Side-chain swaps in a nanobody against Naegleria enhancer of rudimentary homolog

Target, enhancer of rudimentary homolog from Naegleria: MSKGHSILLVQFEKSAQSRTYFDYESVSEMADGVCKLFERSLKKINSSKSKVQYSVADLHDWIDRLTDITCLTFKDAAYIPHDRDWIKKTVYNHLKKTVEKANKSNNNNN

Starting nanobody, numbered sequentially along the chain: QVQLVESGGGPVEAGGSLRLSCAASGRDASFYNYAWFRQAPGKEREFLSVLRWTTGTTSIADSVKGRFTMSRDPAKITVYLQMNGLKPEDTAVYYCAAIAFFRFSDSPRPSDMNDWGQGTQVTVSS

The two are predicted to dock like this:
């Protein structure tokens, strides 16, 4: 298993039938995956609107509303568990980097 | 989308108390915040209180501050409106409403709500 391989364990609702997992090749891909799950949830809840604006506070609020969430990252021949707070911080840092890249790209295209 | 069922309304004498309940159900019910509104005959719906589901934090309209309190039962998706010192002017249909968690406001408008309950009648006699 490659370094940084990540398994995201999620329970969306109170029912155990909402348990699932996602695997990613890196922590960065896992963070992007969480953002995509969040955006899908926003669209489902707000189905009558085509565009949804959100803040990091909204993303963190959404993560807090999940019944359970854990990330396992592969390091040194073992998977290391990370809790909800680690995931919130990791996704925040991912979003910050994504915004910084987008701003630099827009400036170059002008 | 959530289904909302209010209960606990009815007749009450002035100065009395009532506790309204609103049970929320549906797959996504935990992804909403909840509010109470009321509508007296011939009047517009009036905001009373909103509760942020994750923290239980509430905001309450000035017109009922000190008399009305909103709360929740986190074990089930249920919110309450405790009404004390009731006056004849409080006579109205009381509505529970749900607003998507990312559209939270301390004083949401009726047009901001995603889903409404059927309402429960409160009648305060003098």
């Amino acid at each position: 298993m490659s370094k940084g391989h990540s398994i995201l364990l999620v329970q969306f609702e109170k029912s155990a039938q909402s348990r699932t997992y996602f695997d990613y090749e890196s922590v960065s891909e896992m963070a992007d995956g969480v953002c995509k799950l969040f955006e899908r949830s926003l669209k489902k809840i707000n189905s009558s609107k085509s565009k949804v604006q959100y803040s990091v506070a909204d993303l963190h609020d959404w993560i807090d509303r999940l019944t359970d969430i854990t990330c396992l990252t592969f390091k040194d021949a073992a998977y290391i568990p990370h809790d909800r707070d680690w995931i919130k911080k990791t996704v925040y840092n991912h979003l910050k980097k994504t915004v910084e890249k987008a701003n630099k790209s827009n400036n170059n295209n002008n | 989308q959530v289904q909302l069922v209010e209960s606990g309304g009815g007749p009450v004498e002035a100065g009395g108390s009532l506790r309204l309940s609103c049970a929320a159900s549906g797959r996504d019910a935990s992804f909403y915040n909840y509010a109470w509104f009321r509508q007296a005959p011939g009047k517009e719906r009036e905001f009373l209180s909103v509760l942020r589901w994750t923290t239980g934090t509430t905001s309450i309209a000035d017109s009922v501050k000190g008399r009305f309190t909103m709360s929740r039962d986190p074990a089930k998706i249920t919110v309450y409106l405790q009404m004390n010192g009731l006056k004849p002017e409080d006579t109205a249909v009381y509505y529970c409403a749900a607003i998507a968690f990312f559209r939270f406001s301390d004083s949401p408008r009726p047009s901001d709500m995603n889903d409404w309950g059927q309402g429960t009648q409160v009648t305060v006699s003098s």

All structures and outcomes here come from computer predictions of the interface, and none has been measured.

1. S30->N in CDR1 makes predicted binding stronger. The binder's S30 hydrogen-bonds to target R65 through its backbone. N30 keeps that bond and adds one from its side chain to the backbone of R65, probably because the amide reaches farther than the short hydroxyl. This mutant becomes the working design.

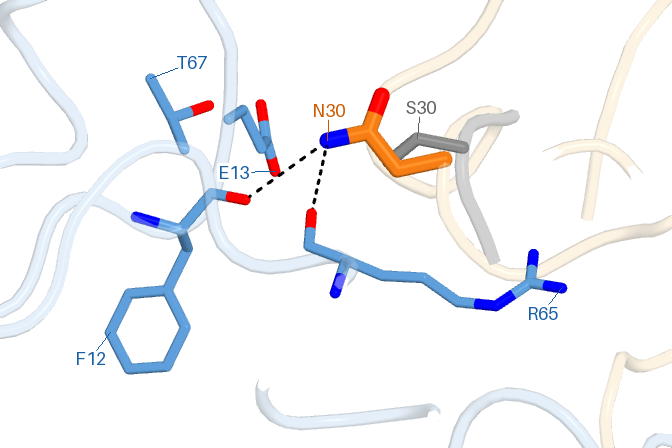
S30->N near target F12, E13, R65 and T67, with the old side chain in gray, the new one in orange and target residues in blue. Dashes in these pictures mark polar contacts in a single prediction; the discussion ignores those that don't recur across predictions.

2. With F31->W/N33->D, both in CDR1, computed binding stays about level. W31 rests against the same target residues as F31 did: I45, W62, R65 and L66. D33 turns a hydrogen bond with R65 into a salt bridge, while the binder's A75 loses a backbone hydrogen bond to target K14. Gains and losses may cancel, and neither swap is kept.

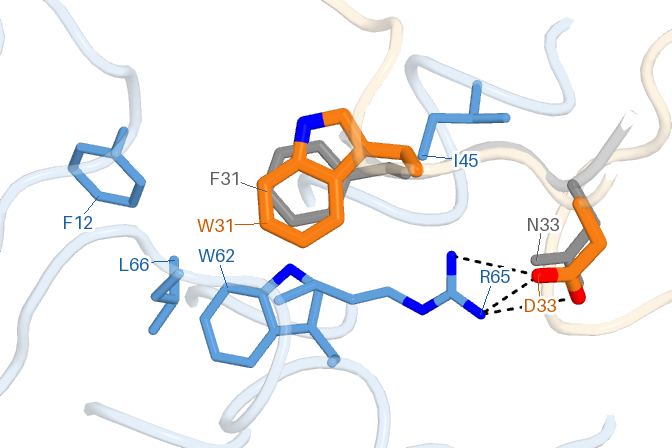
F31->W/N33->D with target I45, W62, R65 and L66.

3. F31->Y/N33->D comes out ahead in the prediction. Y31 gives up target L66 but stays against I45, W62 and R65, and it hydrogen-bonds to the backbone of F12. D33 again pairs with R65. Elsewhere the binder's T54 picks up a hydrogen bond to target D61, D28 loses its salt bridge to K44, and R27 moves near that lysine's like charge. Only position 31 differs from mutant 2, so tyrosine suits this spot better than tryptophan, probably through its hydroxyl. Both swaps join the working design.

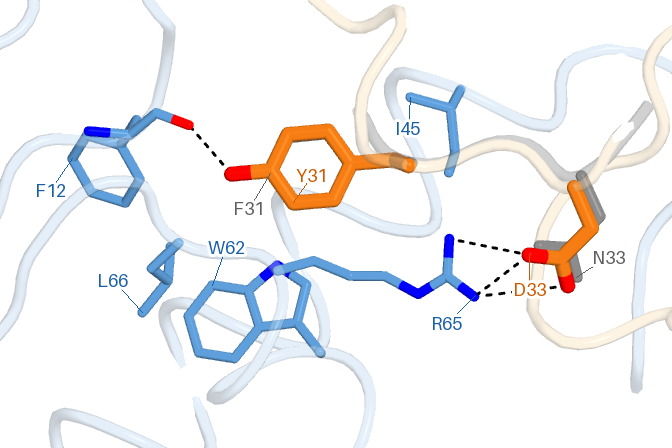
F31->Y/N33->D with target F12, I45, W62 and R65.

4. R27->W/W53->Q, spanning CDR1 and CDR2, is far less likely to bind, by the model. In the working design, R27 lies against target E13 near K44, and W53 only grazes R65. The mutant has no reliable docked position, so there are no new contacts to read, and the damage cannot be assigned to either swap.

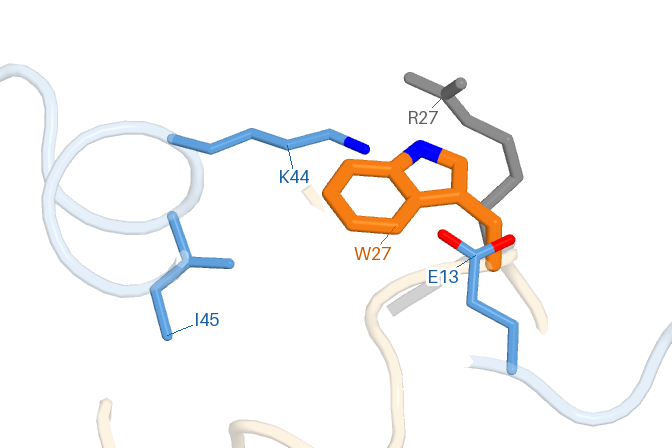
R27->W, laid onto the working design's pose, with target E13, K44 and I45.

5. Computed binding goes down sharply with T54->R in CDR2. T54 hydrogen-bonds to target D61 and leans on R65. The arginine forms a salt bridge with D61, but it also brings another positive charge up to R65, which the binder's R52 already approaches. In CDR1, R27 loses its packing on E13, and Y32 its backbone hydrogen bond to R65. Crowding and repulsion seem to outweigh the new ion pair.

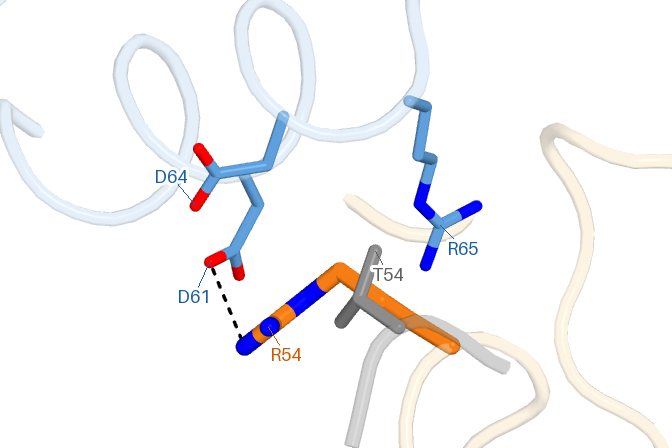
T54->R with target D61, D64 and R65.

6. W53->E in CDR2 is predicted to diminish binding greatly. The tryptophan has only a glancing contact with target R65, yet without it the model cannot place the nanobody with confidence. The contacts do not explain this. W53 may support the shape of the binder's own loops, which would also fit mutant 4, where it is replaced too.

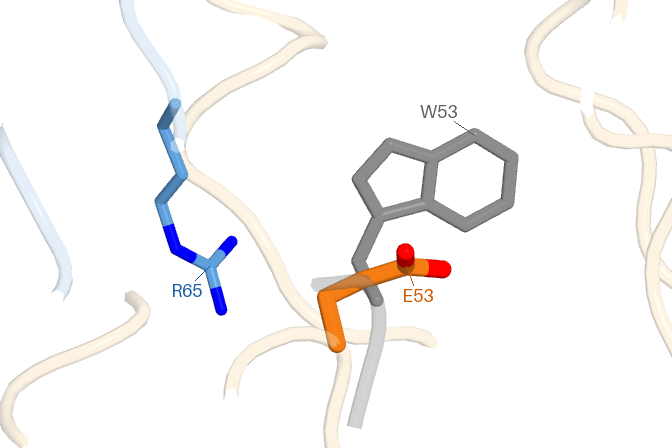
W53->E, laid onto the working design's pose, with target R65.

7. For R27->Q/F102->Y, predicted binding is much weaker. Q27 only brushes target E13 and K44, where R27 packed on E13. In CDR3, F102 sits on target L42, I45 and N46. Y102 keeps L42 and N46, hydrogen-bonds to the latter and reaches D58, but it comes off I45. Trading nonpolar packing for a polar contact could be costly, though either swap may be responsible.

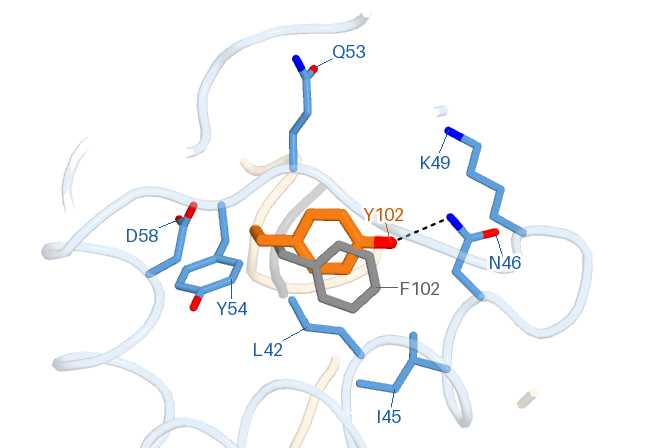
F102->Y with target L42, I45, N46 and D58.

8. Y31->K falls far behind in the prediction, with no dependable pose. Y31 covers target I45, W62 and R65 and bonds to the backbone of F12. Lysine has no flat ring to spread over that surface and would put a positive charge near R65. Since F, W and Y all hold a pose here, the site appears to want an aromatic side chain.

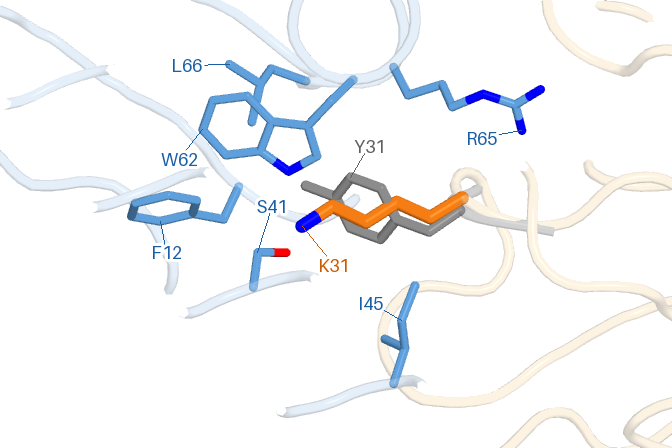
Y31->K, laid onto the working design's pose, with target F12, I45, W62 and R65.

9. D33->E sends computed binding steeply down. D33 makes a salt bridge with target R65, whereas E33 finds no lasting partner and the nanobody shifts on the target. The hydrogen bonds from the binder's Y32 backbone to R65 and from T54 to D61 both disappear. The charge is unchanged, so the extra methylene is the likely problem in a spot that fits the shorter N or D.

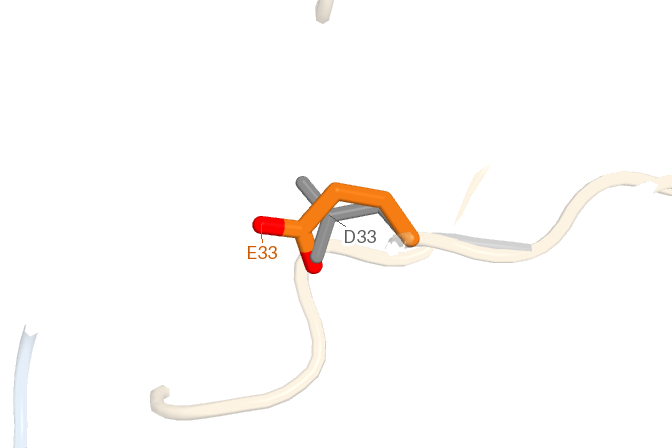
D33->E, with the previous binder laid onto the new pose and no target residue near enough to draw.

10. By the model, R27->K/Y32->R in CDR1 is much less likely to bind, and its placement is uncertain. Lysine preserves the charge of R27, which lies on target E13. Y32->R is the more drastic change, putting a cation where the binder's backbone hydrogen-bonds to target R65. Repulsion there is plausible, but the pair does not isolate it.

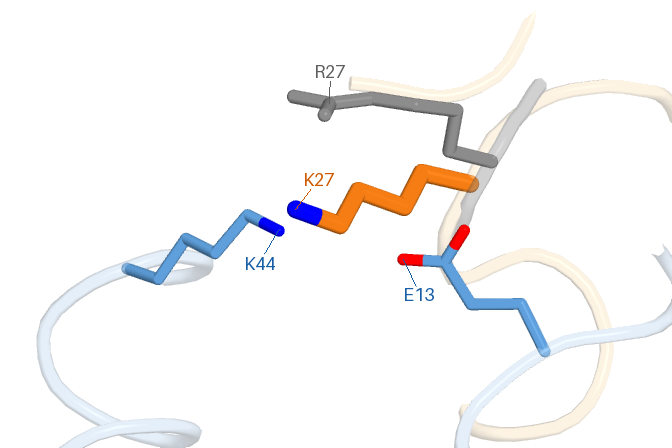
R27->K, laid onto the working design's pose, with target E13 and K44.

11. Predicted binding is far weaker with D33->E/W53->E. The swaps replace the aspartate that pairs with target R65 and the tryptophan that skims it, and no trustworthy complex emerges. Each is already damaging alone, in mutants 9 and 6. Offering R65 more negative charge does not rescue them, which suggests that placement matters more than net charge.

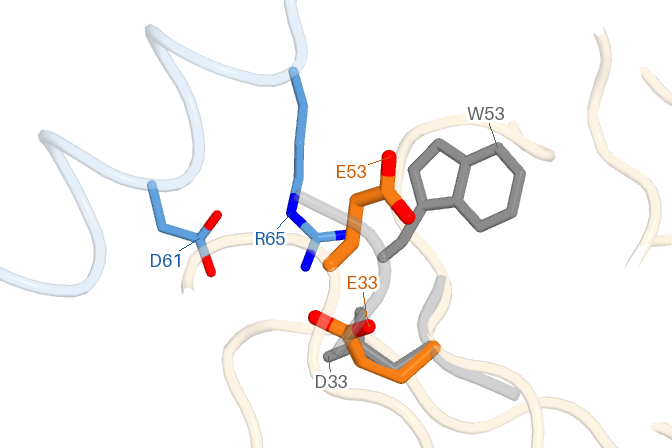
D33->E/W53->E, laid onto the working design's pose, with target D61 and R65.

12. R27->G/D28->M in CDR1 is predicted to boost binding. G27 hardly touches target E13, but it removes the positive charge that sat near K44. D28 had no steady contact, while M28 packs on target I45, adding nonpolar cover to a residue the binder's aromatics already use. In CDR3, N114 gains a hydrogen bond to target N46, although T54 loses its bond to D61. New packing, less repulsion or a more flexible loop could each contribute. The two swaps enter the working design together.

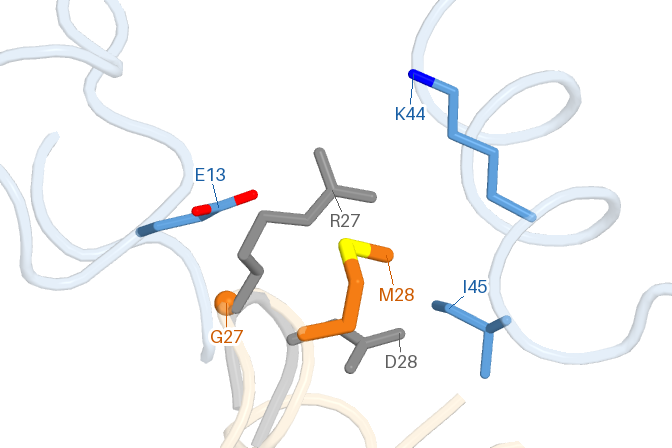
R27->G/D28->M with target E13, K44 and I45.

13. Y32->F/F102->I leaves predicted binding about the same. F32 still packs on target I45 and keeps its backbone bond to R65, but lacks the hydroxyl that now bonds Y32 to the backbone of I45. I102 holds on to L42 and D58, exchanging I45 and N46 for V52. The binder's T54 regains its bond to D61, while F101 loses D58 and N114 loses N46. The contacts are rearranged with no clear gain, so the working design stands.

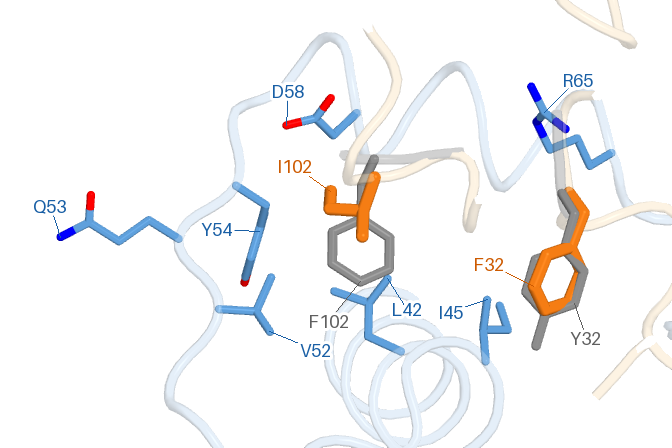
Y32->F/F102->I with target L42, I45, V52, D58 and R65.

14. With G27->R/D33->N, computed binding drops a long way and the model settles on no convincing pose. The mutant gives up the D33 salt bridge to target R65 and restores a large cation at a position near E13 and K44. Both residues are present in the starting nanobody, which does dock, so their effect seems to depend on the rest of CDR1. Their separate shares are unknown.

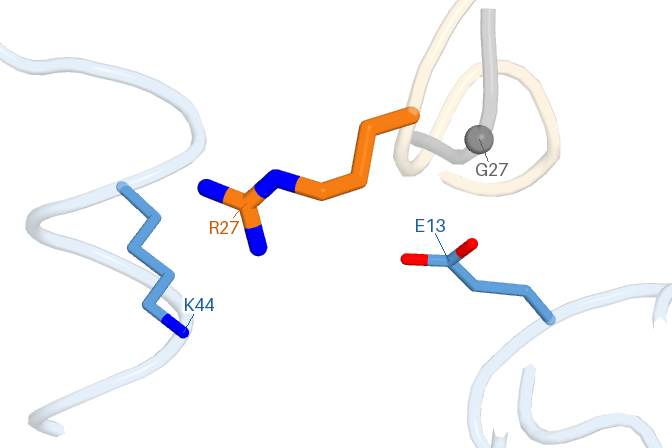
G27->R, laid onto the working design's pose, with target E13 and K44.

15. A100->I in CDR3 comes out far behind in the prediction. The alanine makes only light contact with target I45 and N46. Isoleucine packs on I45, but the binder's F101 and F102 both lose that residue, and Y32 loses its hydrogen bond to the I45 backbone. F101 does pick up target F38. The branched side chain seems to act as a wedge, gaining its own contact at its neighbors' expense.

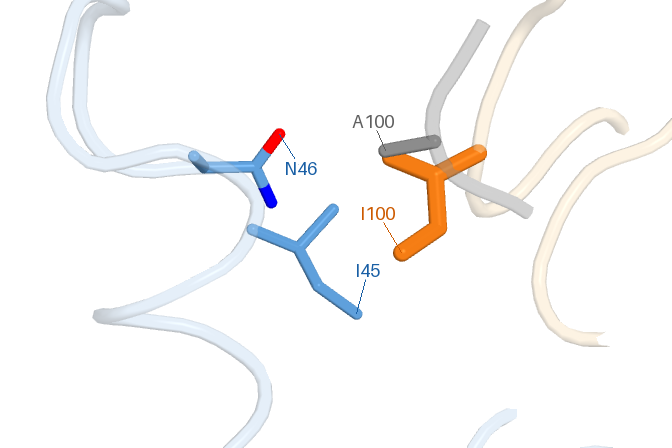
A100->I with target I45 and N46.

16. Y32->F alone makes little difference to computed binding. The ring still lies on target I45 and the backbone still bonds to R65, so the lost hydrogen bond to the I45 backbone appears dispensable. Read alongside mutant 13, this suggests F102->I is roughly neutral as well. The working design keeps Y32.

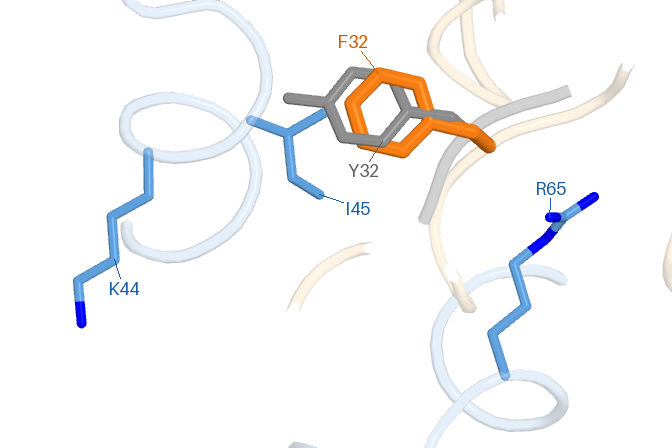
Y32->F with target K44, I45 and R65.

17. R52->T in CDR2 makes the nanobody far less likely to bind, by the model, and leaves it without a credible pose. R52 forms a salt bridge with target D61 despite lying near R65. Threonine is neutral and much shorter, so it cannot replace that pairing. The bridge, or the arginine's reach, is apparently worth more than the nearby repulsion costs.

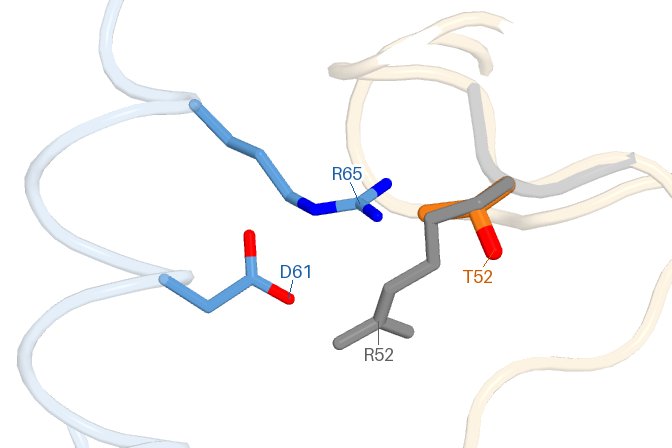
R52->T, laid onto the working design's pose, with target D61 and R65.

18. F101->N in CDR3 is predicted to diminish binding severely, and the docking becomes unreliable. F101 nestles among target L42, I45, D58, D61, W62 and R65, all on helices. A small polar amide would leave much of that pocket empty and pair poorly with its nonpolar walls, so the ring is probably a central anchor.

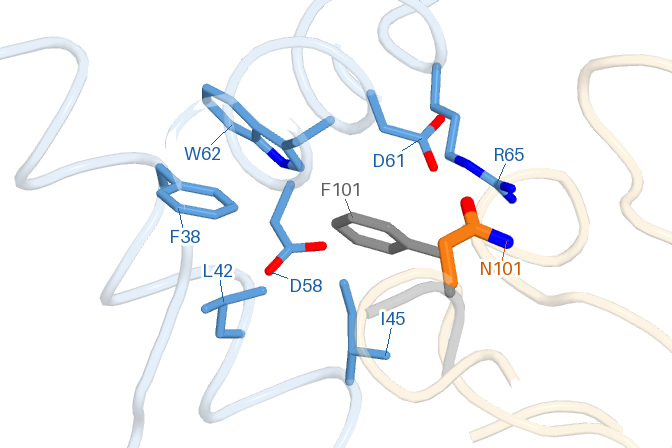
F101->N, laid onto the working design's pose, with target L42, I45, D58, D61, W62 and R65.

19. N30->K leaves predicted binding much weaker. K30 keeps both kinds of hydrogen bond that N30 makes with target R65, and adds bonds to T67 and the backbone of F12. These contacts do not account for the drop. Confining a long, charged side chain near R65 may cost more than the bonds return, and N30 stays.

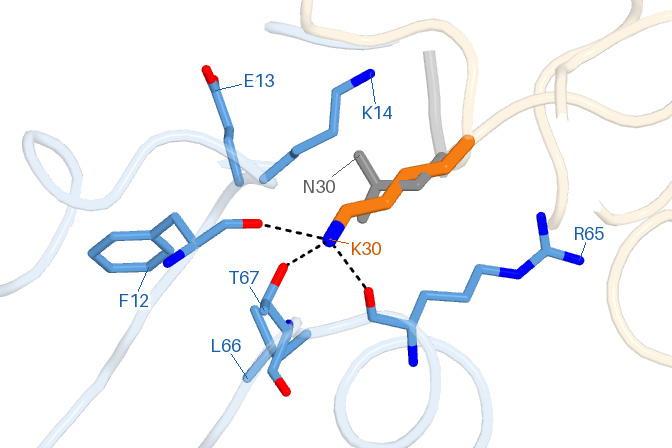
N30->K with target F12, R65 and T67.

The best design overall is mutant 12, which carries R27->G/D28->M/S30->N/F31->Y/N33->D, all in CDR1. Its predicted binding is far stronger than that of the starting nanobody, and its interface is modelled with confidence.

Its sequence is: QVQLVESGGGPVEAGGSLRLSCAASGGMANYYDYAWFRQAPGKEREFLSVLRWTTGTTSIADSVKGRFTMSRDPAKITVYLQMNGLKPEDTAVYYCAAIAFFRFSDSPRPSDMNDWGQGTQVTVSS

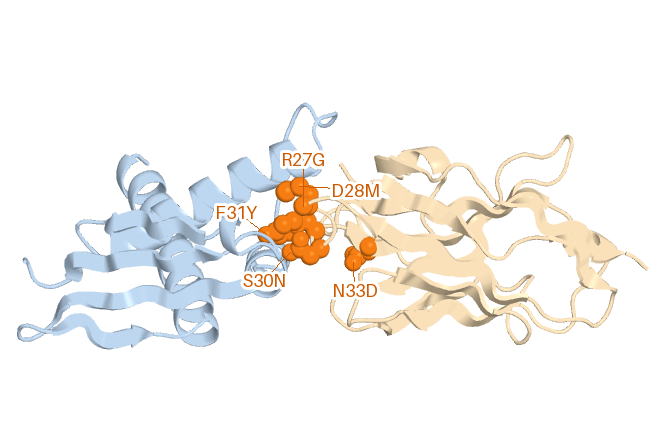
The whole final complex, with the target in pale blue, the binder in pale orange and the side chains that differ from the start as orange spheres.

On this target, the predictions favor a binder that covers the nonpolar patch around L42, I45 and W62. The binder's F101 fills the pocket there, with Y31 and Y32 adding rings against I45. Position 31 does best as tyrosine, which also reaches the target's F12 backbone, while 32 accepts Y or F. Position 102 works as F and appears to tolerate I. Position 100 should stay small so these neighbors can reach I45. At the edge, G27 and M28 are favored as a pair.

The polar side of the site centers on target R65 and D61. The predictions favor short, well-placed partners for R65, namely the binder's N30 and D33 (the latter gaining only alongside Y31), together with R52 reaching D61. W53 is worth keeping despite its slight contact. They argue against new positive charges near R65 at binder positions 30, 31 and 54, the longer acid at 33, a bulky branch at 100 and a small polar residue at 101. An extra hydrogen bond or salt bridge does not reliably improve predicted binding, especially when it disturbs the contacts already in place.